Side-chain replacements in a minibinder against a DUF4242 domain-containing protein

The target is a DUF4242 domain-containing protein from a Chloroflexota bacterium.

Target sequence: MNYYLAEMKLRVDAGSDLSWIRQVLDAACRRVDGASPGLKILSAVHIPDDGRLSCIVTAAGREDVQRLFDIALLPSARVLEVVDV

Starting binder sequence: PSEEEMTEEEYQKKKIEEGYKEAEKLKKEGKLSDETLKKIRKKIKKKAKEFLKKKGLKEDNLQVGALLDVDGKVYIWYYIYEDPEEEQ

The two are predicted to dock like this:
């Protein structure tokens, strides 16, 4: 299992309820669990001033992370492999 | 209020709620699936784009998503994504 940082542009209205984002990501992980074992969202944050969503994801490979976001119909993400420090 | 008096946000919330109701009806009839939910998503997106067009607002960056969870729960959402070239 590897750790990935996934970043995407996602602007939302100030004060909006953003809980749907995590709910959708978790549901997408459940949908693909058999095909992408160990795919999990460890954390997800939205950076309002930057208009970006940033996630830490465990996965077998980079392509599993991209498939997750494709299924969740979220914007294209920049995906970088990272290490836990 | 009539659709002509709604804001974009009010209209989209209403259409998403209608989508949830349609999905629940299909679930009770045993017809809810990835394919039938996809049809609901497309209908919402079409109506949302038509609403924005009638208001003279930008509609080309609208997305509507829908997902059927493993336990049968439905999620429907929308967002407007930014095109970096159009910012400056």
């Amino acid at each position: 299992m590897n750790y990935y940082l996934a970043e995407m542009k996602l602007r939302v209205d100030a004060g909006s309820d953003l809980s749907w984002i995590r709910q959708v990501l978790d549901a997408a992980c459940r949908r693909v669990d058999g095909a992408s074992p160990g795919l999990k969202i460890l954390s997800a944050v939205h950076i309002p001033d930057d208009g970006r969503l940033s996630c830490i994801v465990t996965a077998a490979g980079r392509e599993d992370v991209q498939r997750l976001f494709d299924i969740a119909l979220l914007p294209s993400a920049r995906v970088l492999e990272v290490v836990d420090v | 209020p009539s659709e002509e008096e709604m804001t974009e946000e009010e209209y989209q919330k209403k259409k998403i709620e209608e989508g949830y109701k349609e999905a629940e009806k299909l679930k009770k009839e045993g017809k809810l699936s990835d394919e039938t939910l996809k049809k609901i998503r497309k209908k919402i997106k079409k109506k949302a784009k038509e609403f924005l067009k009638k208001k003279g607002l930008k509609e080309d960056n609208l997305q509507v998503g829908a997902l059927l969870d493993v336990d049968g729960k439905v999620y429907i959402w929308y967002y407007i994504y930014e095109d970096p070239e159009e910012e400056q």

Binding was never measured, and all structures and outcomes here are computed predictions.

Mutant 1. The starting design is the incumbent, the best so far. Say we change its isoleucine 80, a strand residue that grazes target Arg11, to tyrosine. Gain, loss, or no real change in predicted binding? Prediction: Loss. Tyr80 forms a backbone-to-backbone hydrogen bond with Arg11, which does not explain the decline. The incumbent stays.

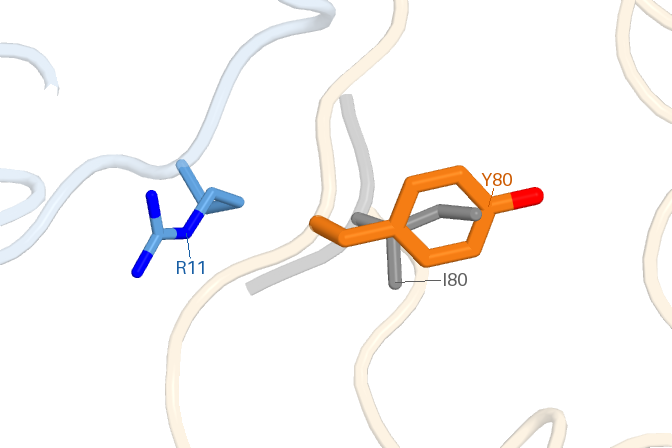
Isoleucine 80 to tyrosine beside target Arg11, with the old side chain in gray, the new one in orange and target residues in blue. Each close-up shows one of several predicted models, with close polar atoms joined by dashes; the discussion ignores those that don't recur across predictions.

Mutant 2. Binder Tyr78, on the same strand, only brushes target Trp20. Does changing tyrosine 78 to lysine make the modelled association less stable? Prediction: Yes, much less stable. No reliable binding arrangement emerges, and the replacement is dropped. So slight a contact hardly explains this; the ring may instead support the binder's own fold.

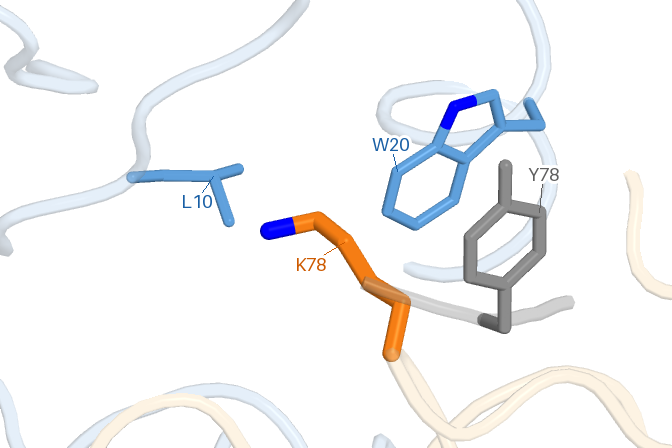
Tyrosine 78 to lysine, overlaid on the incumbent's pose, with target Leu10 and Trp20.

Mutant 3. Asp34, in the binder's second helix, forms a salt bridge with target Arg31. How would you tag aspartate 34 to tyrosine: better, worse or tie? Prediction: Far worse. The mutant cannot be placed on the target with confidence, so Asp34 stays. A bulky, neutral ring probably cannot stand in for a carboxylate facing the positive arginine.

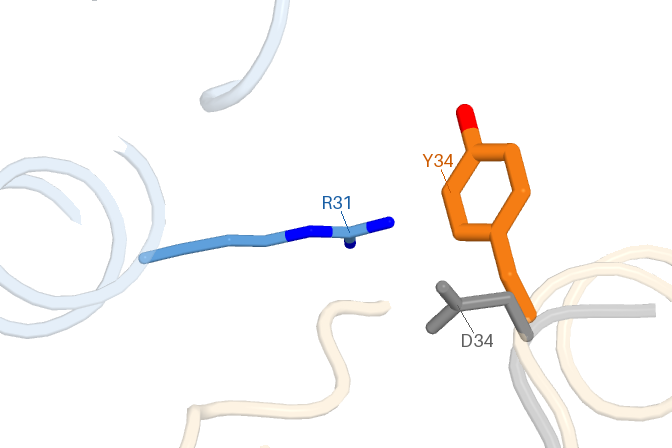
Aspartate 34 to tyrosine, with target Arg31.

Mutant 4. Binder Glu82, in a loop, rests against target Arg11 and forms a salt bridge with it. Is glutamate 82 to aspartate expected to enhance or reduce affinity? Prediction: Expected to reduce it. Asp82 keeps both interactions, but binder Arg41 loses its contact with target Leu73. The shorter side chain may shift the binder as it reaches for Arg11. The incumbent is unchanged.

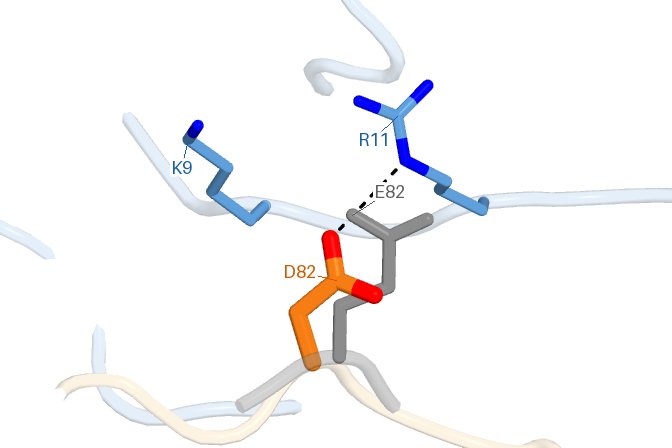
Glutamate 82 to aspartate, with target Lys9 and Arg11.

Mutant 5. Consider again binder Tyr78, at the fringe of target Trp20. Does tyrosine 78 to glutamate weaken or strengthen the predicted association? Prediction: Weakens it greatly. The docking becomes uncertain, and Tyr78 is retained. Since both charges fare badly here, the likely problem is the loss of an aromatic residue well suited to a strand.

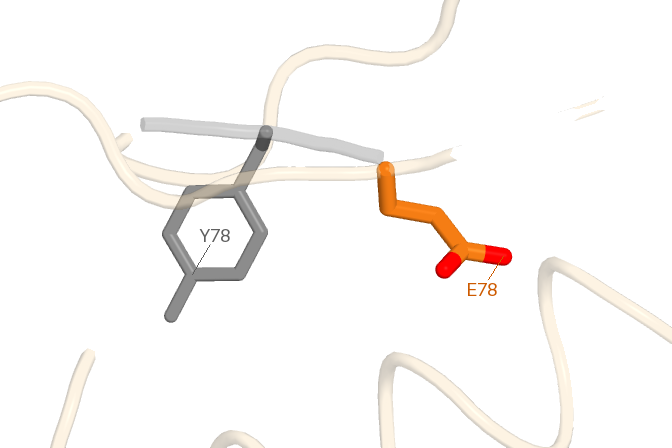
Tyrosine 78 to glutamate, with no target residue near enough to draw.

Mutant 6. Binder Tyr79 lies against the target's loop residues Leu10, Leu74 and Pro75 and hydrogen-bonds to the backbone of Leu73. Suppose we change tyrosine 79 to methionine. Does predicted binding gain, lose or hold steady? Prediction: Loss. Met79 touches only target Trp20 and Leu74, while binder Arg41 leaves target Leu73 and binder Asp69 leaves target Ala27. The flexible chain seems to fill this hydrophobic patch poorly, missing Leu10 and Pro75. Tyr79 stays.

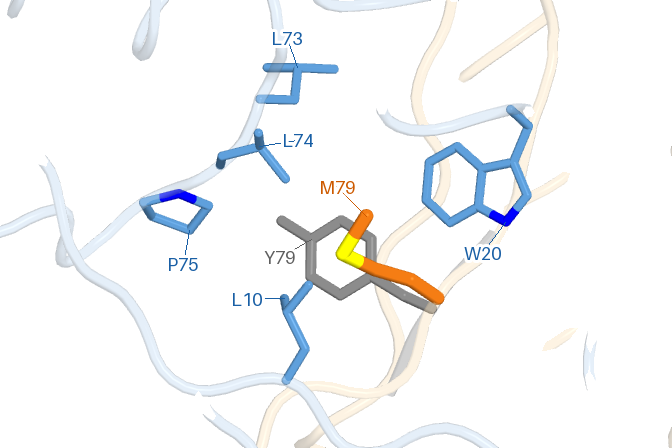
Tyrosine 79 to methionine, with target Leu10, Trp20, Leu73, Leu74 and Pro75.

Mutant 7. Leu67, in the binder's first strand, sits against Ala27, Ala28 and Arg31 of a target helix. Does leucine 67 to isoleucine destabilize the computed complex? Prediction: Yes, severely. No dependable pose is found, and the incumbent stands. Isoleucine is equally hydrophobic but branches nearer the backbone, which probably spoils a close fit against the small alanines.

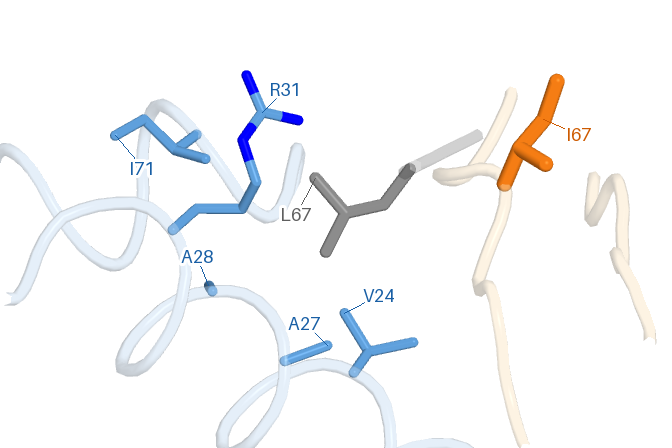
Leucine 67 to isoleucine, overlaid on the incumbent's pose, with target Val24, Ala27, Ala28, Arg31 and Ile71.

Mutant 8. Lys39, in the binder's second helix, has no consistent contact with the target. Is lysine 39 to glutamate better, worse or a tie? Prediction: Worse. The mutant's placement is uncertain, and it is set aside. Interface contacts offer no explanation, though reversing a charge could disturb the binder's own electrostatics.

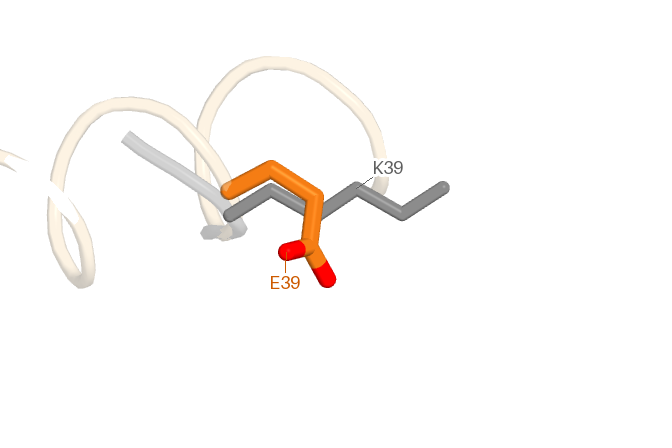
Lysine 39 to glutamate, with no target residue within drawing range.

Mutant 9. Trp77, in the binder's second strand, presses on the target's helical residues Trp20, Val24 and Ala72. Should we expect tryptophan 77 to tyrosine to raise or lower affinity? Prediction: Expected to raise it. Tyr77 still meets Trp20 and Val24 and now hydrogen-bonds to the backbone of Ala72. Binder Ile80 also gains a backbone-to-backbone hydrogen bond with target Arg11, and binder Glu82 reaches target Lys9. The smaller ring plausibly preserves the hydrophobic packing while adding a polar anchor. This mutant becomes the incumbent.

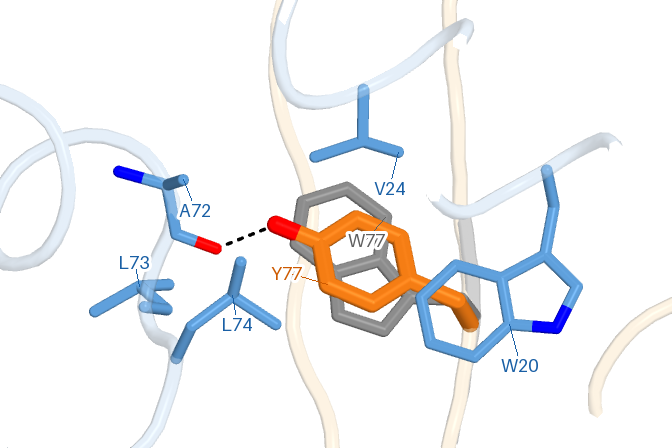
Tryptophan 77 to tyrosine, with target Trp20, Val24, Ala72, Leu73 and Leu74.

Mutant 10. The incumbent now carries Tyr77. Its Asp69, in the first strand, touches target Ala27 and forms a salt bridge with target Arg30. Does aspartate 69 to leucine weaken or strengthen the modelled association? Prediction: Weakens it sharply. No trustworthy pose results, so Asp69 remains. Leucine has a similar branching pattern but no charge, which suggests that pairing with Arg30 matters.

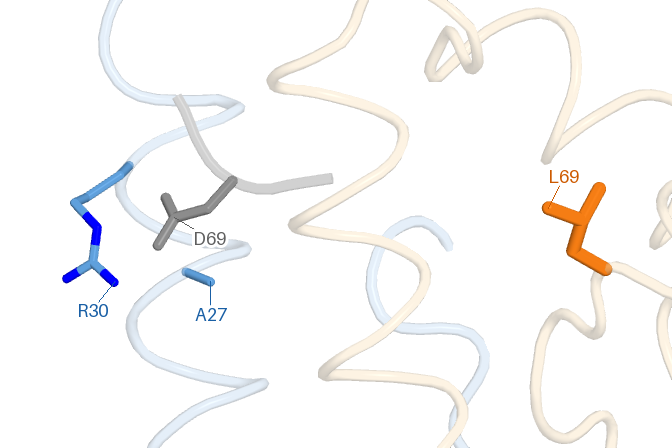
Aspartate 69 to leucine, overlaid on the incumbent's pose, with target Ala27 and Arg30.

Mutant 11. Binder Val70, in the loop after that strand, leans on target Arg30 and Arg31. Say we change valine 70 to proline. Gain, loss, or no real change in predicted binding? Prediction: No real change. Pro70 contacts the same arginines. It is similarly compact and nonpolar, and the loop apparently accepts its restricted backbone. With no clear advantage, it is not carried forward.

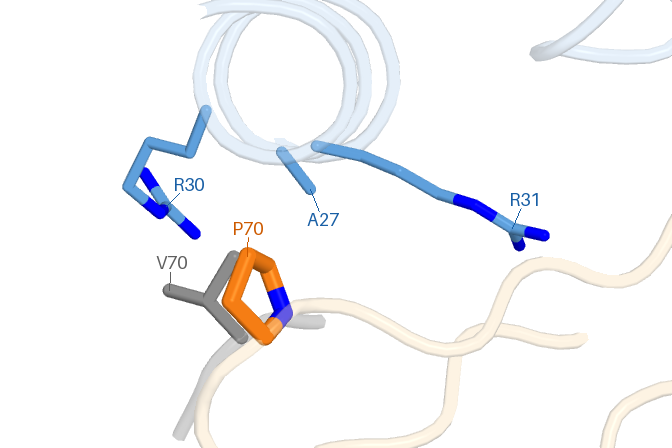
Valine 70 to proline, with target Ala27, Arg30 and Arg31.

Mutant 12. Tyr75, in the binder's second strand, covers Gln23, Val24 and Ala27 on the target helix. Does tyrosine 75 to proline make the predicted association less stable? Prediction: Yes, far less stable. The mutant has no convincing placement and is discarded. Proline removes a broad packing surface and lacks the backbone NH used in strand pairing, and either could be responsible.

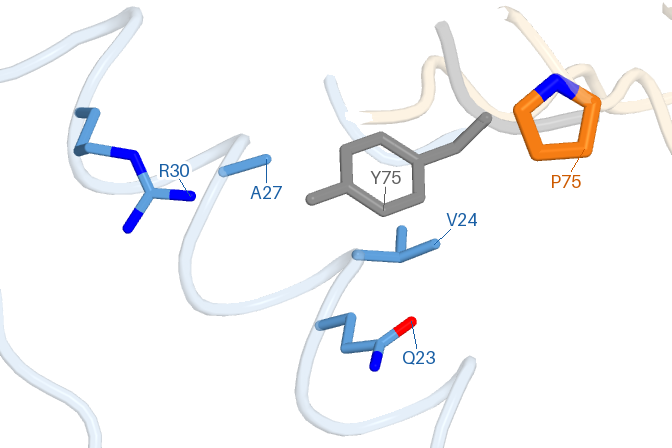
Tyrosine 75 to proline, overlaid on the incumbent's pose, with target Gln23, Val24, Ala27 and Arg30.

Mutant 13. Return to binder Val70, which lies against target Arg30 and Arg31. Which tag fits valine 70 to tyrosine: better, worse or tie? Prediction: Much worse. The binding arrangement is unresolved, and Val70 stays. Aromatic rings can stack on arginine, but the tolerance of valine and proline suggests that this site has room only for something small.

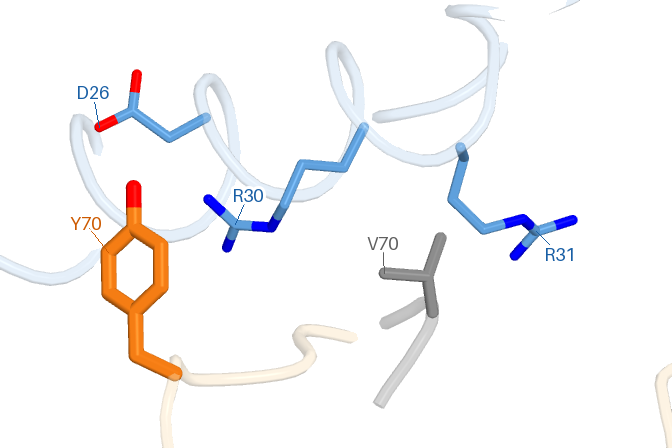
Valine 70 to tyrosine, overlaid on the incumbent's pose, with target Asp26, Arg30 and Arg31.

Mutant 14. The incumbent's Tyr77 contacts target Trp20 and Val24 and hydrogen-bonds to the backbone of Ala72. Is tyrosine 77 to valine expected to be affinity-enhancing or affinity-reducing? Prediction: Expected to be strongly reducing. No well-defined complex emerges, and Tyr77 is kept. Valine is probably too short to span a site that both tryptophan and tyrosine can reach across.

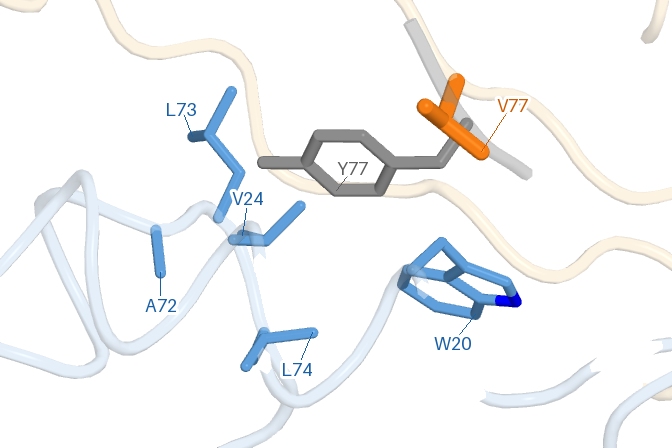
Tyrosine 77 to valine, overlaid on the incumbent's pose, with target Trp20, Val24, Ala72, Leu73 and Leu74.

Mutant 15. Binder Tyr79 still meets target Leu10, Leu74 and Pro75 and hydrogen-bonds to the Leu73 backbone. Does tyrosine 79 to leucine weaken or strengthen the computed association? Prediction: Does neither. Leu79 gives up the hydrogen bond and the Leu74 contact, but touches target Leu10, Trp20 and Pro75. Binder Glu8 gains a salt bridge with target Arg11, and binder Gln63 rests on Leu73 and hydrogen-bonds to its backbone. These gains may offset the losses, and leucine keeps the Leu10 and Pro75 contacts that methionine missed in the earlier background. The incumbent stays.

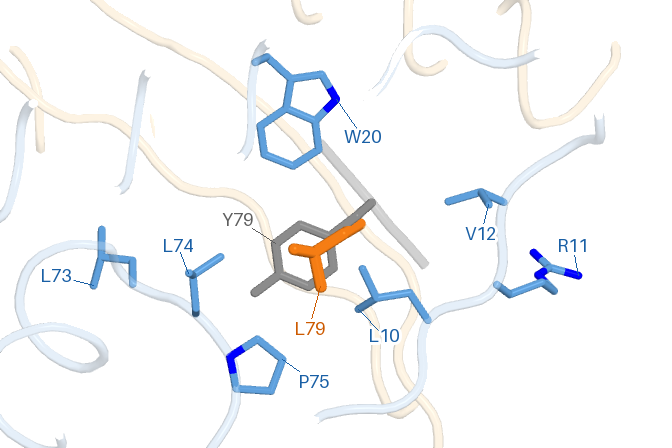
Tyrosine 79 to leucine, with target Leu10, Arg11, Val12, Trp20, Leu73, Leu74 and Pro75.

Mutant 16. Binder Asp69 sits against target Ala27 and pairs with the charge of target Arg30. Suppose we change aspartate 69 to valine. Is the predicted result a gain, a loss or no real change? Prediction: A large loss. The binder adopts a different pose, in which Val69 has no lasting target contact. Together with the leucine result, this suggests that the salt bridge helps orient the binder. Asp69 is retained.

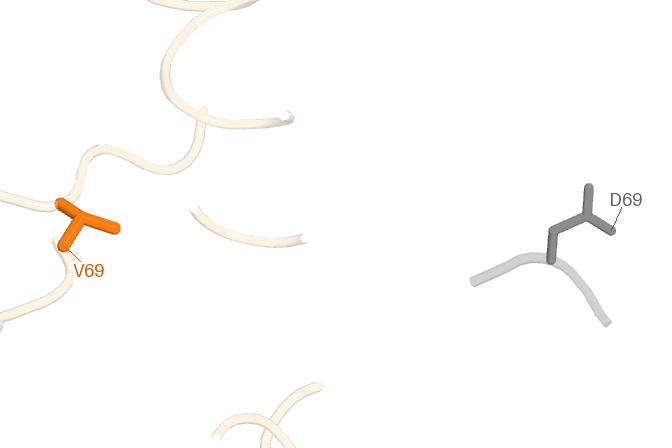
Aspartate 69 to valine, with the incumbent overlaid on the mutant's pose and no target residue close enough to draw.

Mutant 17. In the Tyr77 incumbent, binder Ile80 shares a backbone-to-backbone hydrogen bond with target Arg11. Does isoleucine 80 to tyrosine make this modelled association less stable? Prediction: No, it becomes much more stable. Tyr80 keeps the hydrogen bond and also lies against Arg11. Binder Tyr79 gains contact with target Trp20, while binder Glu82 leaves target Lys9. The same replacement lost ground alongside Trp77, so Tyr77 may seat the strand where the new ring can pack on the arginine. This mutant becomes the incumbent.

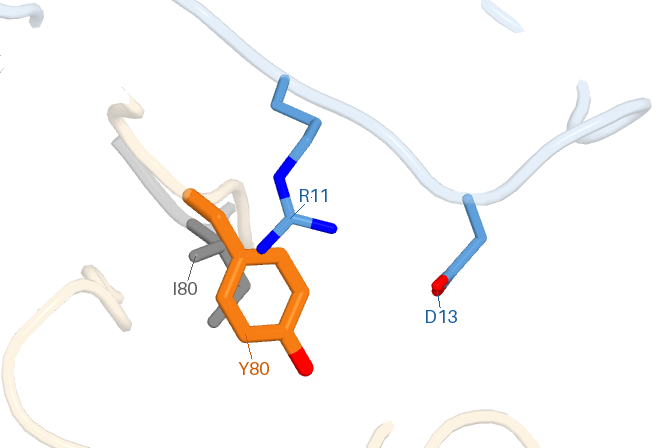
Isoleucine 80 to tyrosine in the Tyr77 background, with target Arg11 and Asp13.

The best design overall carries tryptophan 77 to tyrosine and isoleucine 80 to tyrosine. It is predicted to bind far better than the starting design, with a confidently modelled interface.

Final binder sequence: PSEEEMTEEEYQKKKIEEGYKEAEKLKKEGKLSDETLKKIRKKIKKKAKEFLKKKGLKEDNLQVGALLDVDGKVYIYYYYYEDPEEEQ

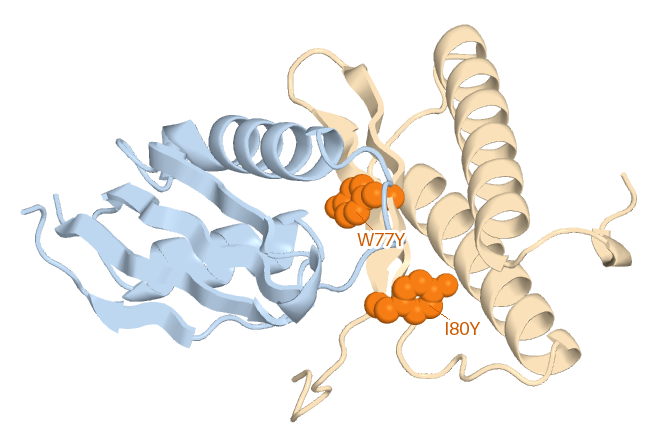
The whole final complex, with the target in pale blue, the binder in pale orange and the side chains that differ from the start as orange spheres.

Against this target, the predictions favor a tyrosine-rich binder strand. Tyr75 covers target Gln23, Val24 and Ala27. Position 77 wants an aromatic ring against target Trp20 and Val24, preferably tyrosine, which hydrogen-bonds to the Ala72 backbone. Tyr78 is worth keeping, and in the final complex it touches and hydrogen-bonds to target Asp13. Position 79 accepts tyrosine or leucine against target Leu10 and Pro75. Tyr80 is favored beside target Arg11, but helps only with Tyr77 in place.

Around target Arg30 and Arg31, the predictions favor acidic partners and close packing: binder Asp69 for Arg30, Asp34 for Arg31, leucine at 67 against the helix, and a compact valine or proline at 70. They disfavor hydrophobic replacements for either aspartate, a bulky ring at 70, proline at 75, valine at 77, a charge at 78 and methionine at 79. Even isoleucine at 67, aspartate at 82 and glutamate at 39 carry a predicted cost, so neither chemical similarity nor a lack of target contact makes a replacement safe.